Engineer: The target is a PepSY domain-containing protein from Hyphomicrobiales.

Target sequence: MPVPRITTALILLGCLVAPGQASLGADRSPRACLTRAEQRDAIAERKAIPLAAAIKLLRERGRRGEVVRADLCKRDDKLVYELTLLGRNGKVARVEIDAGNGEPISGL

Starting minibinder: SEEEIEEMMDIHEANLEKIAELAEKASPEDREELKFFRNALARQMKAVLFAFEMGVDPDDELEKMKELKKRFEKLLAKIEASQ

Folding the sequences together gives this model.
């Protein structure tokens, strides 16, 4: 059981979604993220572009920052890079990229 | 190992949050040191992730990350003692 997600959420923010969840959230399962080995396998099998390529494409689209966390996760029927970036102003931002083609999904 | 990389990413995110908290109340000197470590930790974490992706053994980069983390923890202790 993963605990880590946690709770850092802390803060009382946690209660905001509990009751009024919309019905389209019926399949709102925890994101199934690949292990690092599975990530390497997916890249080797060309199911995902390399992480360095995804970051390069983000920079070409004007998104700057150092990548401080990167996960490759399943979302619906595709693989998505979920990236956490540290900007020069010290702010952390989350960005999602389609791992199959490098197109931004959110956070840009 | 993979587990070490995952643990280090979790620790790194927590460190970034801690840096942001301390920087708001820190002296200008401490704020500059926090900024240095924020940037250095981010660059080192990126090096760990790229080594793993490229098929290079990430242990050297993980050791550098652990050493940098130790230095950062000394800074945290200093700043917290002065607050």
């Amino acid at each position: 059981m993963p605990v880590p997600r946690i709770t850092t959420a802390l803060i009382l923010l946690g209660c905001l979604v509990a009751p009024g969840q919309a019905s389209l959230g019926a399949d709102r399962s925890p994101r199934a993220c690949l292990t690092r080995a599975e990530q390497r396998d997916a890249i080797a099998e060309r199911k995902a572009i390399p992480l360095a390529a995804a970051i390069k494409l983000l920079r070409e689209r004007g998104r700057r920052g150092e990548v401080v966390r990167a996960d490759l996760c399943k979302r619906d029927d595709k693989l998505v890079y979920e990236l956490t970036l540290l900007g020069r102003n010290g702010k952390v931002a989350r960005v999602e990229i389609d791992a199959g083609n490098g197109e931004p999904i959110s956070g840009l | 190992s993979e587990e070490e990389i995952e643990e280090m990413m979790d620790i790194h995110e927590a460190n970034l949050e801690k840096i942001a908290e301390l920087a708001e109340k820190a002296s200008p000197e401490d704020r500059e040191e926090l900024k240095f470590f924020r940037n250095a930790l981010a660059r080192q974490m990126k090096a760990v992730l790229f080594a793993f992706e490229m098929g290079v053994d990430p242990d050297d980069e993980l050791e550098k990350m652990k050493e940098l983390k130790k230095r950062f923890e000394k800074l945290l202790a200093k700043i917290e003692a002065s607050q």

Analyst: All structures and binding effects here are computed, not measured, and may be mistaken.

Engineer: What do E2I and E6S do to the binder?

Analyst: The predicted effect is negative, so the starting design remains the current lead. In its first helix, E2 rests against target T35 and R36 and hydrogen-bonds to the backbone of R36 and A37, while E6 forms salt bridges with target R36 and R69. The mutant has no reliable pose. Removing both acids beside these arginines may be the cost.

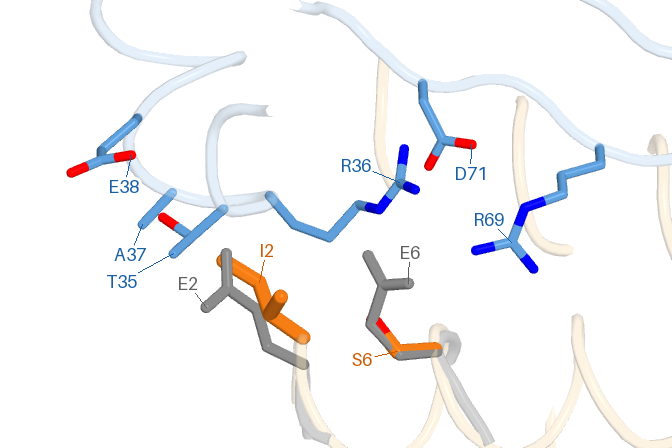
E2I and E6S on the starting pose near target T35, R36, R69 and D71, with old side chains gray, new ones orange and target residues blue. Each close-up shows one of several predicted models, with close polar atoms joined by dashes; some don't hold up in repeat predictions, and the text doesn't count them.

Engineer: How about E6N with E21K and E73Q?

Analyst: Their predicted effect is positive, and this mutant becomes the current lead. Binder N6 gives up the salt bridges but hydrogen-bonds to target R36, and it no longer puts a negative charge near target D71. That relief may help, although binder E53 loses a bond to the backbone of target A52. Positions 21 and 73 make no lasting target contact before or after, but they could share the credit.

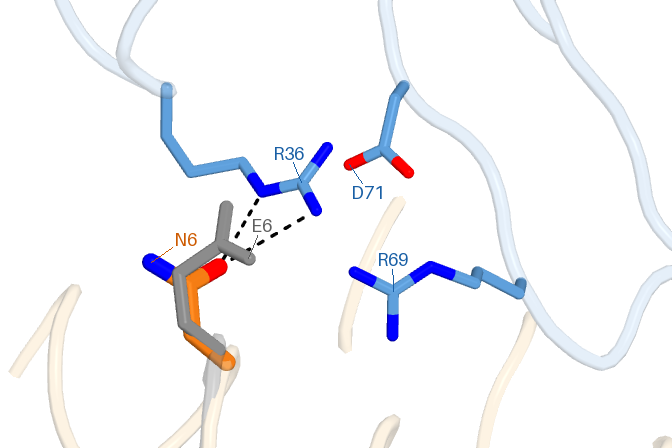
E6N with target R36, R69 and D71.

Engineer: On that lead, what happens with E13N and F52Y?

Analyst: The predicted effect is strongly negative. Binder E13, in the first helix, pairs with target R69 and R94 and hydrogen-bonds to T84. F52, in the second helix, lies against target R36 and R40. The mutant cannot be placed with confidence, but the shorter, neutral asparagine is a plausible cause because it cannot form salt bridges.

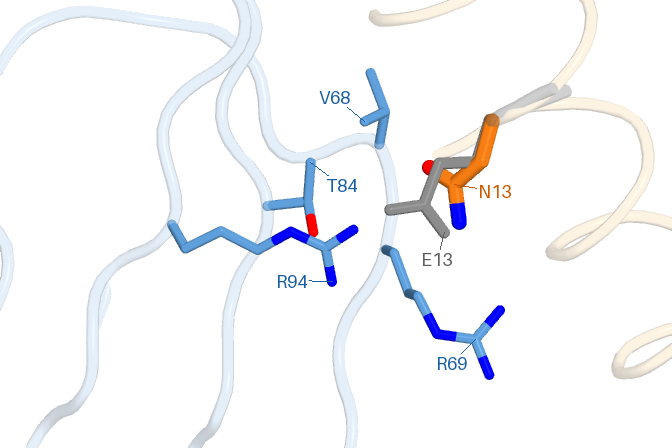
E13N on the lead's pose, with target R69, T84 and R94.

Engineer: And R38W, K46N and G55D together?

Analyst: They have a negative predicted effect. In the binder's second helix, R38 contacts target L86 and bonds to the R88 backbone, and K46 pairs with target E66, though near the like charge of R59. Loop residue G55 only grazes target R40. No dependable pose emerges; losing the lysine's charge or the arginine's bond could matter.

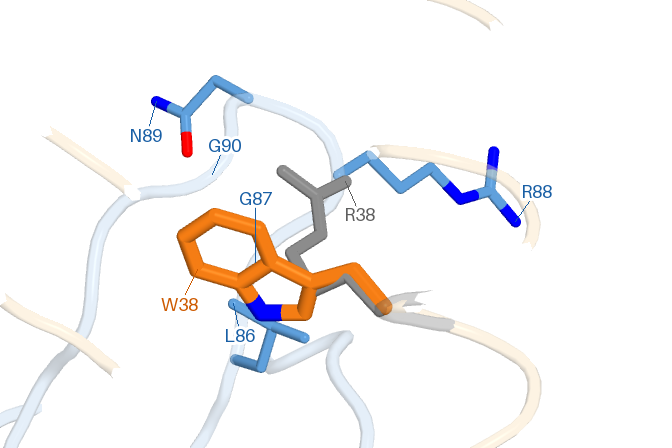
R38W on the lead's pose, with target L86, R88 and G90.

Engineer: What comes of I5G and F52W?

Analyst: A large positive predicted effect, so both changes join the current lead. Like F52, binder W52 lies against target R36 and bonds to R40 through its backbone, though it no longer packs against R40. A broader ring may suit the arginine's flat face. Position 5 has no persistent contact either way, and neither change is tested alone.

The packing also shifts elsewhere. Binder E13, E17 and K46 settle against target T84, V92 and V68, respectively, while binder H12 and L16 leave V68 and M9 leaves R36.

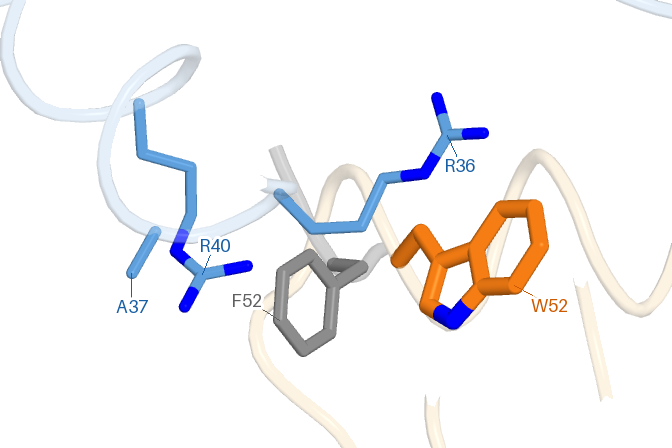
F52W with target R36, A37 and R40.

Engineer: Starting from there, what about M9V and W52M?

Analyst: For this pair, the predicted effect is strongly negative. Binder M9 lies along target R69, which a short, branched valine might not reach. Methionine at 52 takes away the ring beside target R36. Both explanations are inferences, since the mutant's position is uncertain.

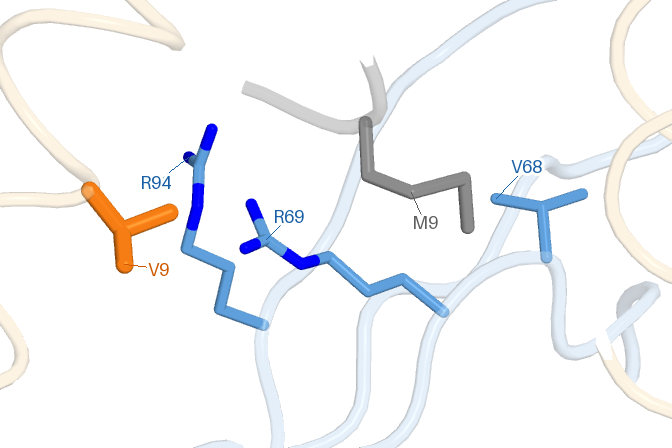
M9V on the lead's pose, with target V68, R69 and R94.

Engineer: How does the binder respond to E2M and K46F?

Analyst: With a sharply negative predicted effect. Binder K46 does double duty on a target strand: its carbon chain packs against E66 and V68, and its amine pairs with E66. Phenylalanine cannot supply that charge, and methionine cannot mimic E2's carboxylate near the target R36 backbone. No trustworthy pose shows which matters more.

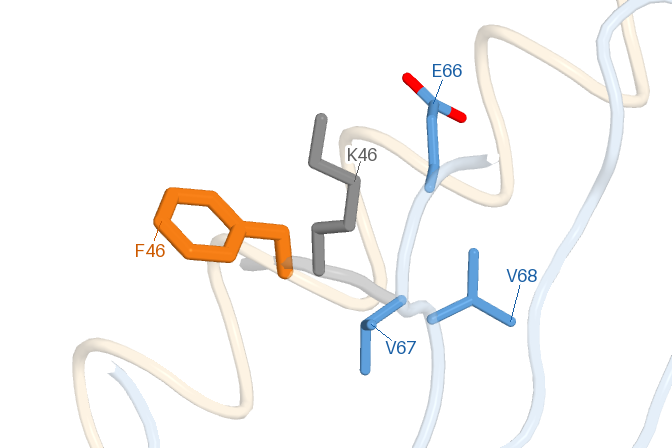
K46F on the lead's pose, with target E66, V67 and V68.

Engineer: Take N6L, A23S and F36Y.

Analyst: The predicted effect is negative by a wide margin, with no settled pose. Of these binder positions, only N6 steadily contacts the target, through its hydrogen bond to R36. Leucine is similar in size but its side chain cannot make that bond. The other changes could also act through the binder's fold.

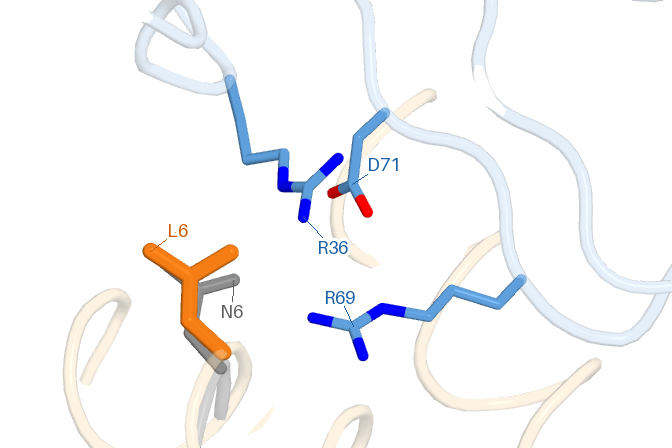
N6L on the lead's pose, with target R36, R69 and D71.

Engineer: What about E2H with E13D?

Analyst: That gives a strongly negative predicted effect. Aspartate keeps binder E13's charge but is one carbon shorter, so it may fail to span target R69, R94 and T84. Histidine also replaces the acid beside target T35 and R36. With the placement unresolved, the blame cannot be divided.

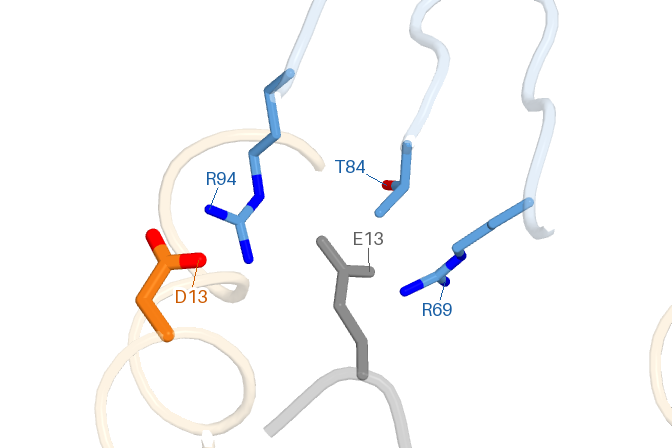
E13D on the lead's pose, with target R69, T84 and R94.

Engineer: And E17S with R38H?

Analyst: Their predicted effect is heavily negative. Binder E17 packs against target V92 and pairs with R94, while binder R38 stretches over target L86 and G90. The mutant lacks a reliable pose, but both replacements are shorter and may leave this strand and loop region poorly covered.

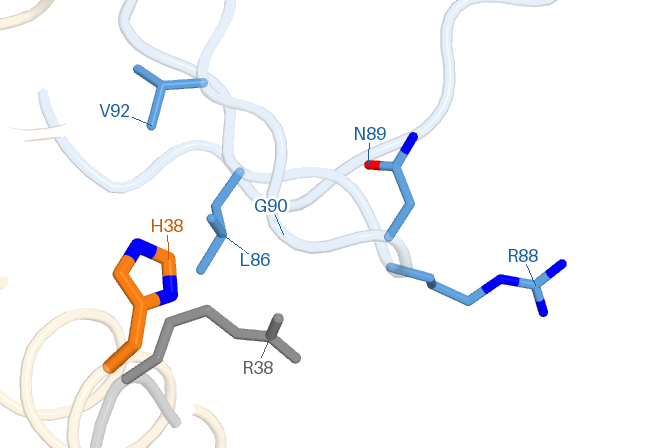
R38H on the lead's pose, with target L86, G90 and V92.

Engineer: Suppose E13D comes with L49W instead.

Analyst: Again the predicted effect is strongly negative, and the pose is uncertain. Binder L49, in the second helix, nestles against target L51, R69 and A70, where tryptophan may be too bulky. E13D has now appeared in two losing mutants, which makes it suspect, though it is never isolated.

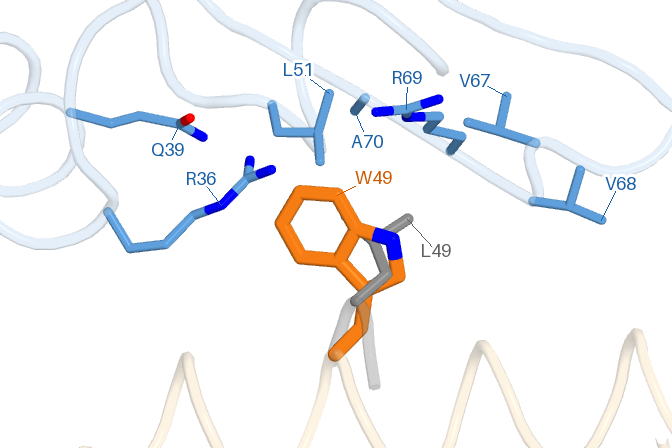
L49W on the lead's pose, with target L51, R69 and A70.

Engineer: What do M45L, K46L and E53H do?

Analyst: Together they have a large negative predicted effect. Binder M45 and K46 both cover target V68, and binder E53 hydrogen-bonds to target Q39 while resting against L51. The leucines remain hydrophobic but alter the shape and remove the charge facing target E66, and histidine may miss Q39. There is no credible pose to check this against.

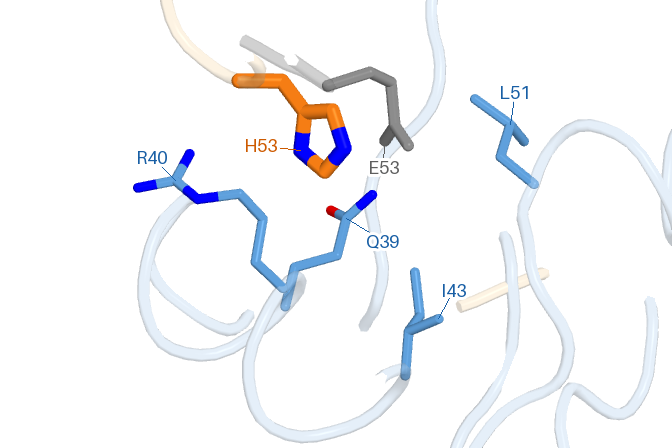
E53H on the lead's pose, with target Q39, R40, I43 and L51.

Engineer: How do E24W and A42W fare?

Analyst: The predicted effect is neutral, so the current lead stays. Binder A42 only brushes target E66, V68 and L86, whereas W42 packs against L86. Binder L16 also gains contact with L86, but binder R38 loses target G90, so the gains and loss may cancel. Position 24 has no regular target contact with either side chain.

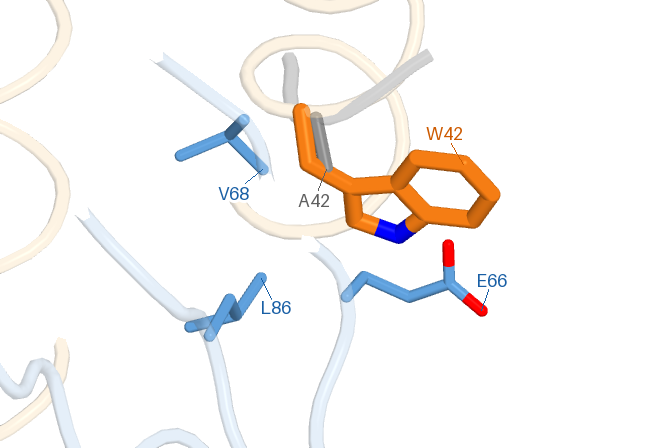
A42W with target E66, V68 and L86.

Engineer: What about L16Y, A42L and K46A?

Analyst: This mutant's predicted effect is strongly negative, with no firm placement. Binder L16 and A42 only skim the target around V68 and L86. Since tryptophan is tolerated at 42, size alone there is an unlikely explanation. Alanine at 46 removes both the reach toward target V68 and the charge for E66, though Y16 could also interfere.

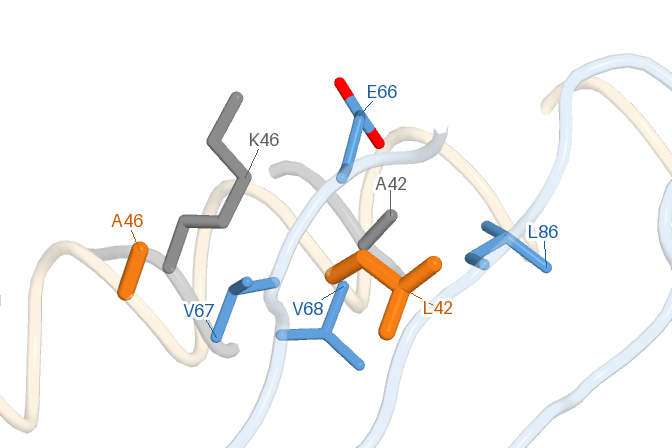
K46A and A42L on the lead's pose, with target E66, V68 and L86.

Engineer: And tyrosines, as R38Y and W52Y?

Analyst: The predicted effect turns out strongly negative, and the pose is unreliable. A rigid ring may not follow binder R38's path over target L86 and G90. At binder position 52, tyrosine keeps a ring to offer target R36, but a smaller one with a hydroxyl. Aromatic character at 52 does not by itself protect this mutant.

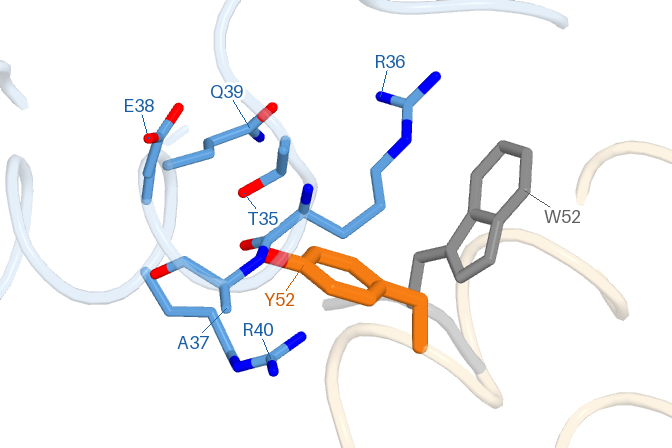
W52Y on the lead's pose, with target R36, Q39 and R40.

Engineer: What happens with E24D and L49F?

Analyst: A large negative effect is predicted. Binder F49 keeps target R69 and A70 and adds V67 and V68, but loses L51. Binder H12 and L16 return to V68, and L16 also meets target V92. Meanwhile binder E13, E17 and K46 lose their packing on target T84, V92 and V68.

This largely reverses the shift seen with I5G and F52W, suggesting that the larger ring reseats the binder. Position 24 still makes no lasting target contact, though aspartate could weaken its helix.

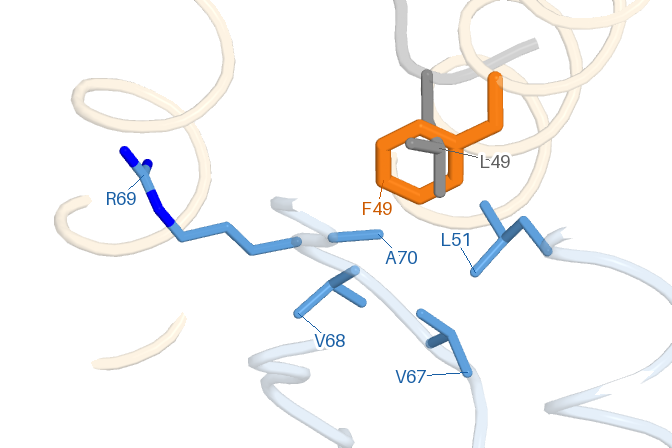
L49F with target L51, V68, R69 and A70.

Engineer: Consider D10Q, K46I and E53V.

Analyst: Here the predicted effect is steeply negative. The changes remove the charges that binder D10 offers target R69 and binder K46 offers target E66, along with the group E53 uses to bond to target Q39. Isoleucine and valine also favor helices less. Any of these could explain why no convincing pose appears.

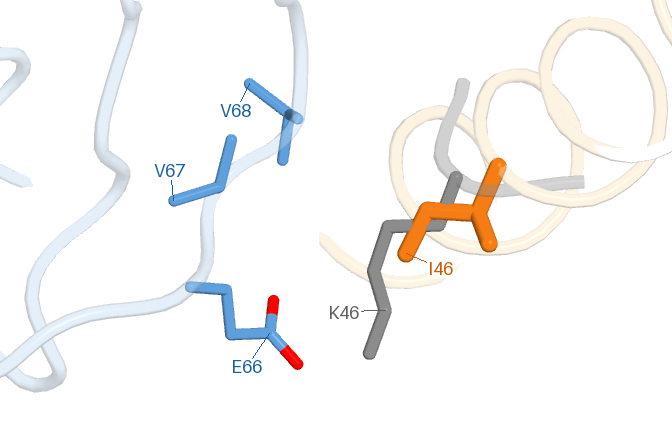
K46I on the lead's pose, with target E66, V67 and V68.

Engineer: What is the effect of E2K and N6R?

Analyst: It is predicted to be strongly negative. Binder E2 and N6 both hydrogen-bond to target R36, through its backbone in E2's case. The mutant brings two positive charges to an arginine-rich patch, so repulsion is a reasonable inference, although its pose remains undetermined.

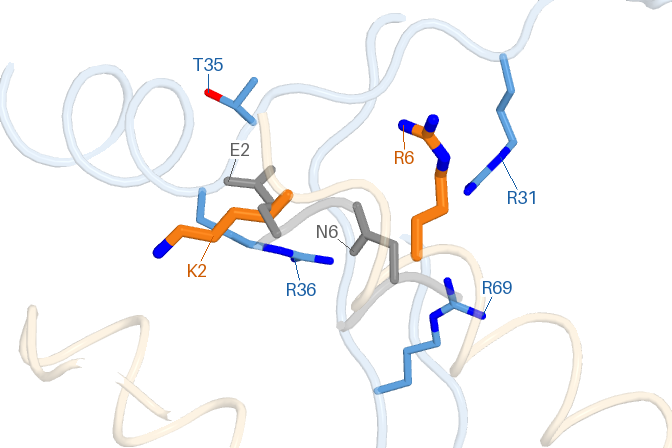
E2K and N6R on the lead's pose, with target R31, T35, R36 and R69.

Engineer: And K46R with E53Y?

Analyst: The predicted effect is negative and large, without a dependable pose. Arginine preserves binder K46's charge, but its broad tip may fit differently against target E66 and V68. Tyrosine may instead crowd the space binder E53 occupies by target Q39 and L51. This pair cannot tell us whether arginine alone would be tolerated.

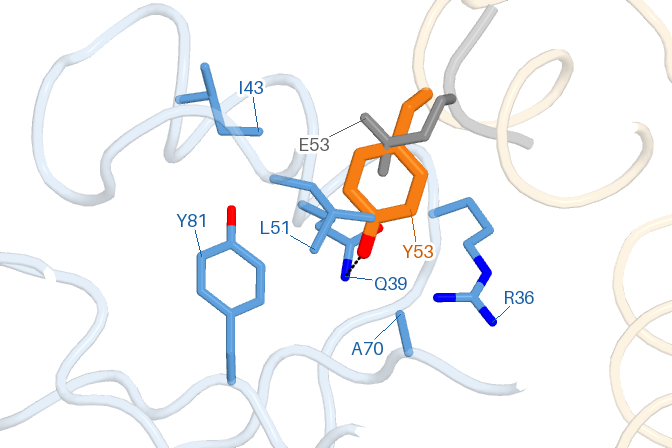
E53Y with target Q39, I43 and L51.

Engineer: Which design is best overall?

Analyst: The current lead, carrying I5G, E6N, E21K, F52W and E73Q. Its modelled interface is confident, and the predicted effect relative to the start is strongly positive.

Final sequence: SEEEGNEMMDIHEANLEKIAKLAEKASPEDREELKFFRNALARQMKAVLFAWEMGVDPDDELEKMKELKKRFQKLLAKIEASQ

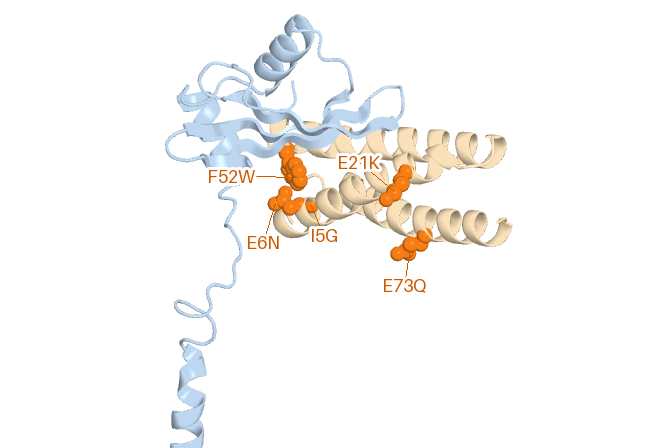
The final complex, with the target pale blue, the binder pale orange and side chains that differ from the start as orange spheres.

Engineer: What does this target want from a binder?

Analyst: The predictions favor a first helix that meets the target's arginines with acidic and polar groups: binder E2 and neutral N6 at R36, D10 at R69, and full-length glutamates at 13 for R69 and R94 and at 17 for R94. Binder M9 adds packing along R69.

On the second helix, they favor binder R38 over target L86, M45 and K46 on V68 with the lysine paired to E66, leucine at 49 against target L51, tryptophan at 52 against R36, and E53 by Q39. Position 42 tolerates tryptophan without a predicted gain.

They disfavor positive charges near target R36, shortened acids, larger rings at 49, and replacing binder E2, R38, K46 or E53. Because the changes always come in groups, these preferences are firmer for the combinations than for any single residue.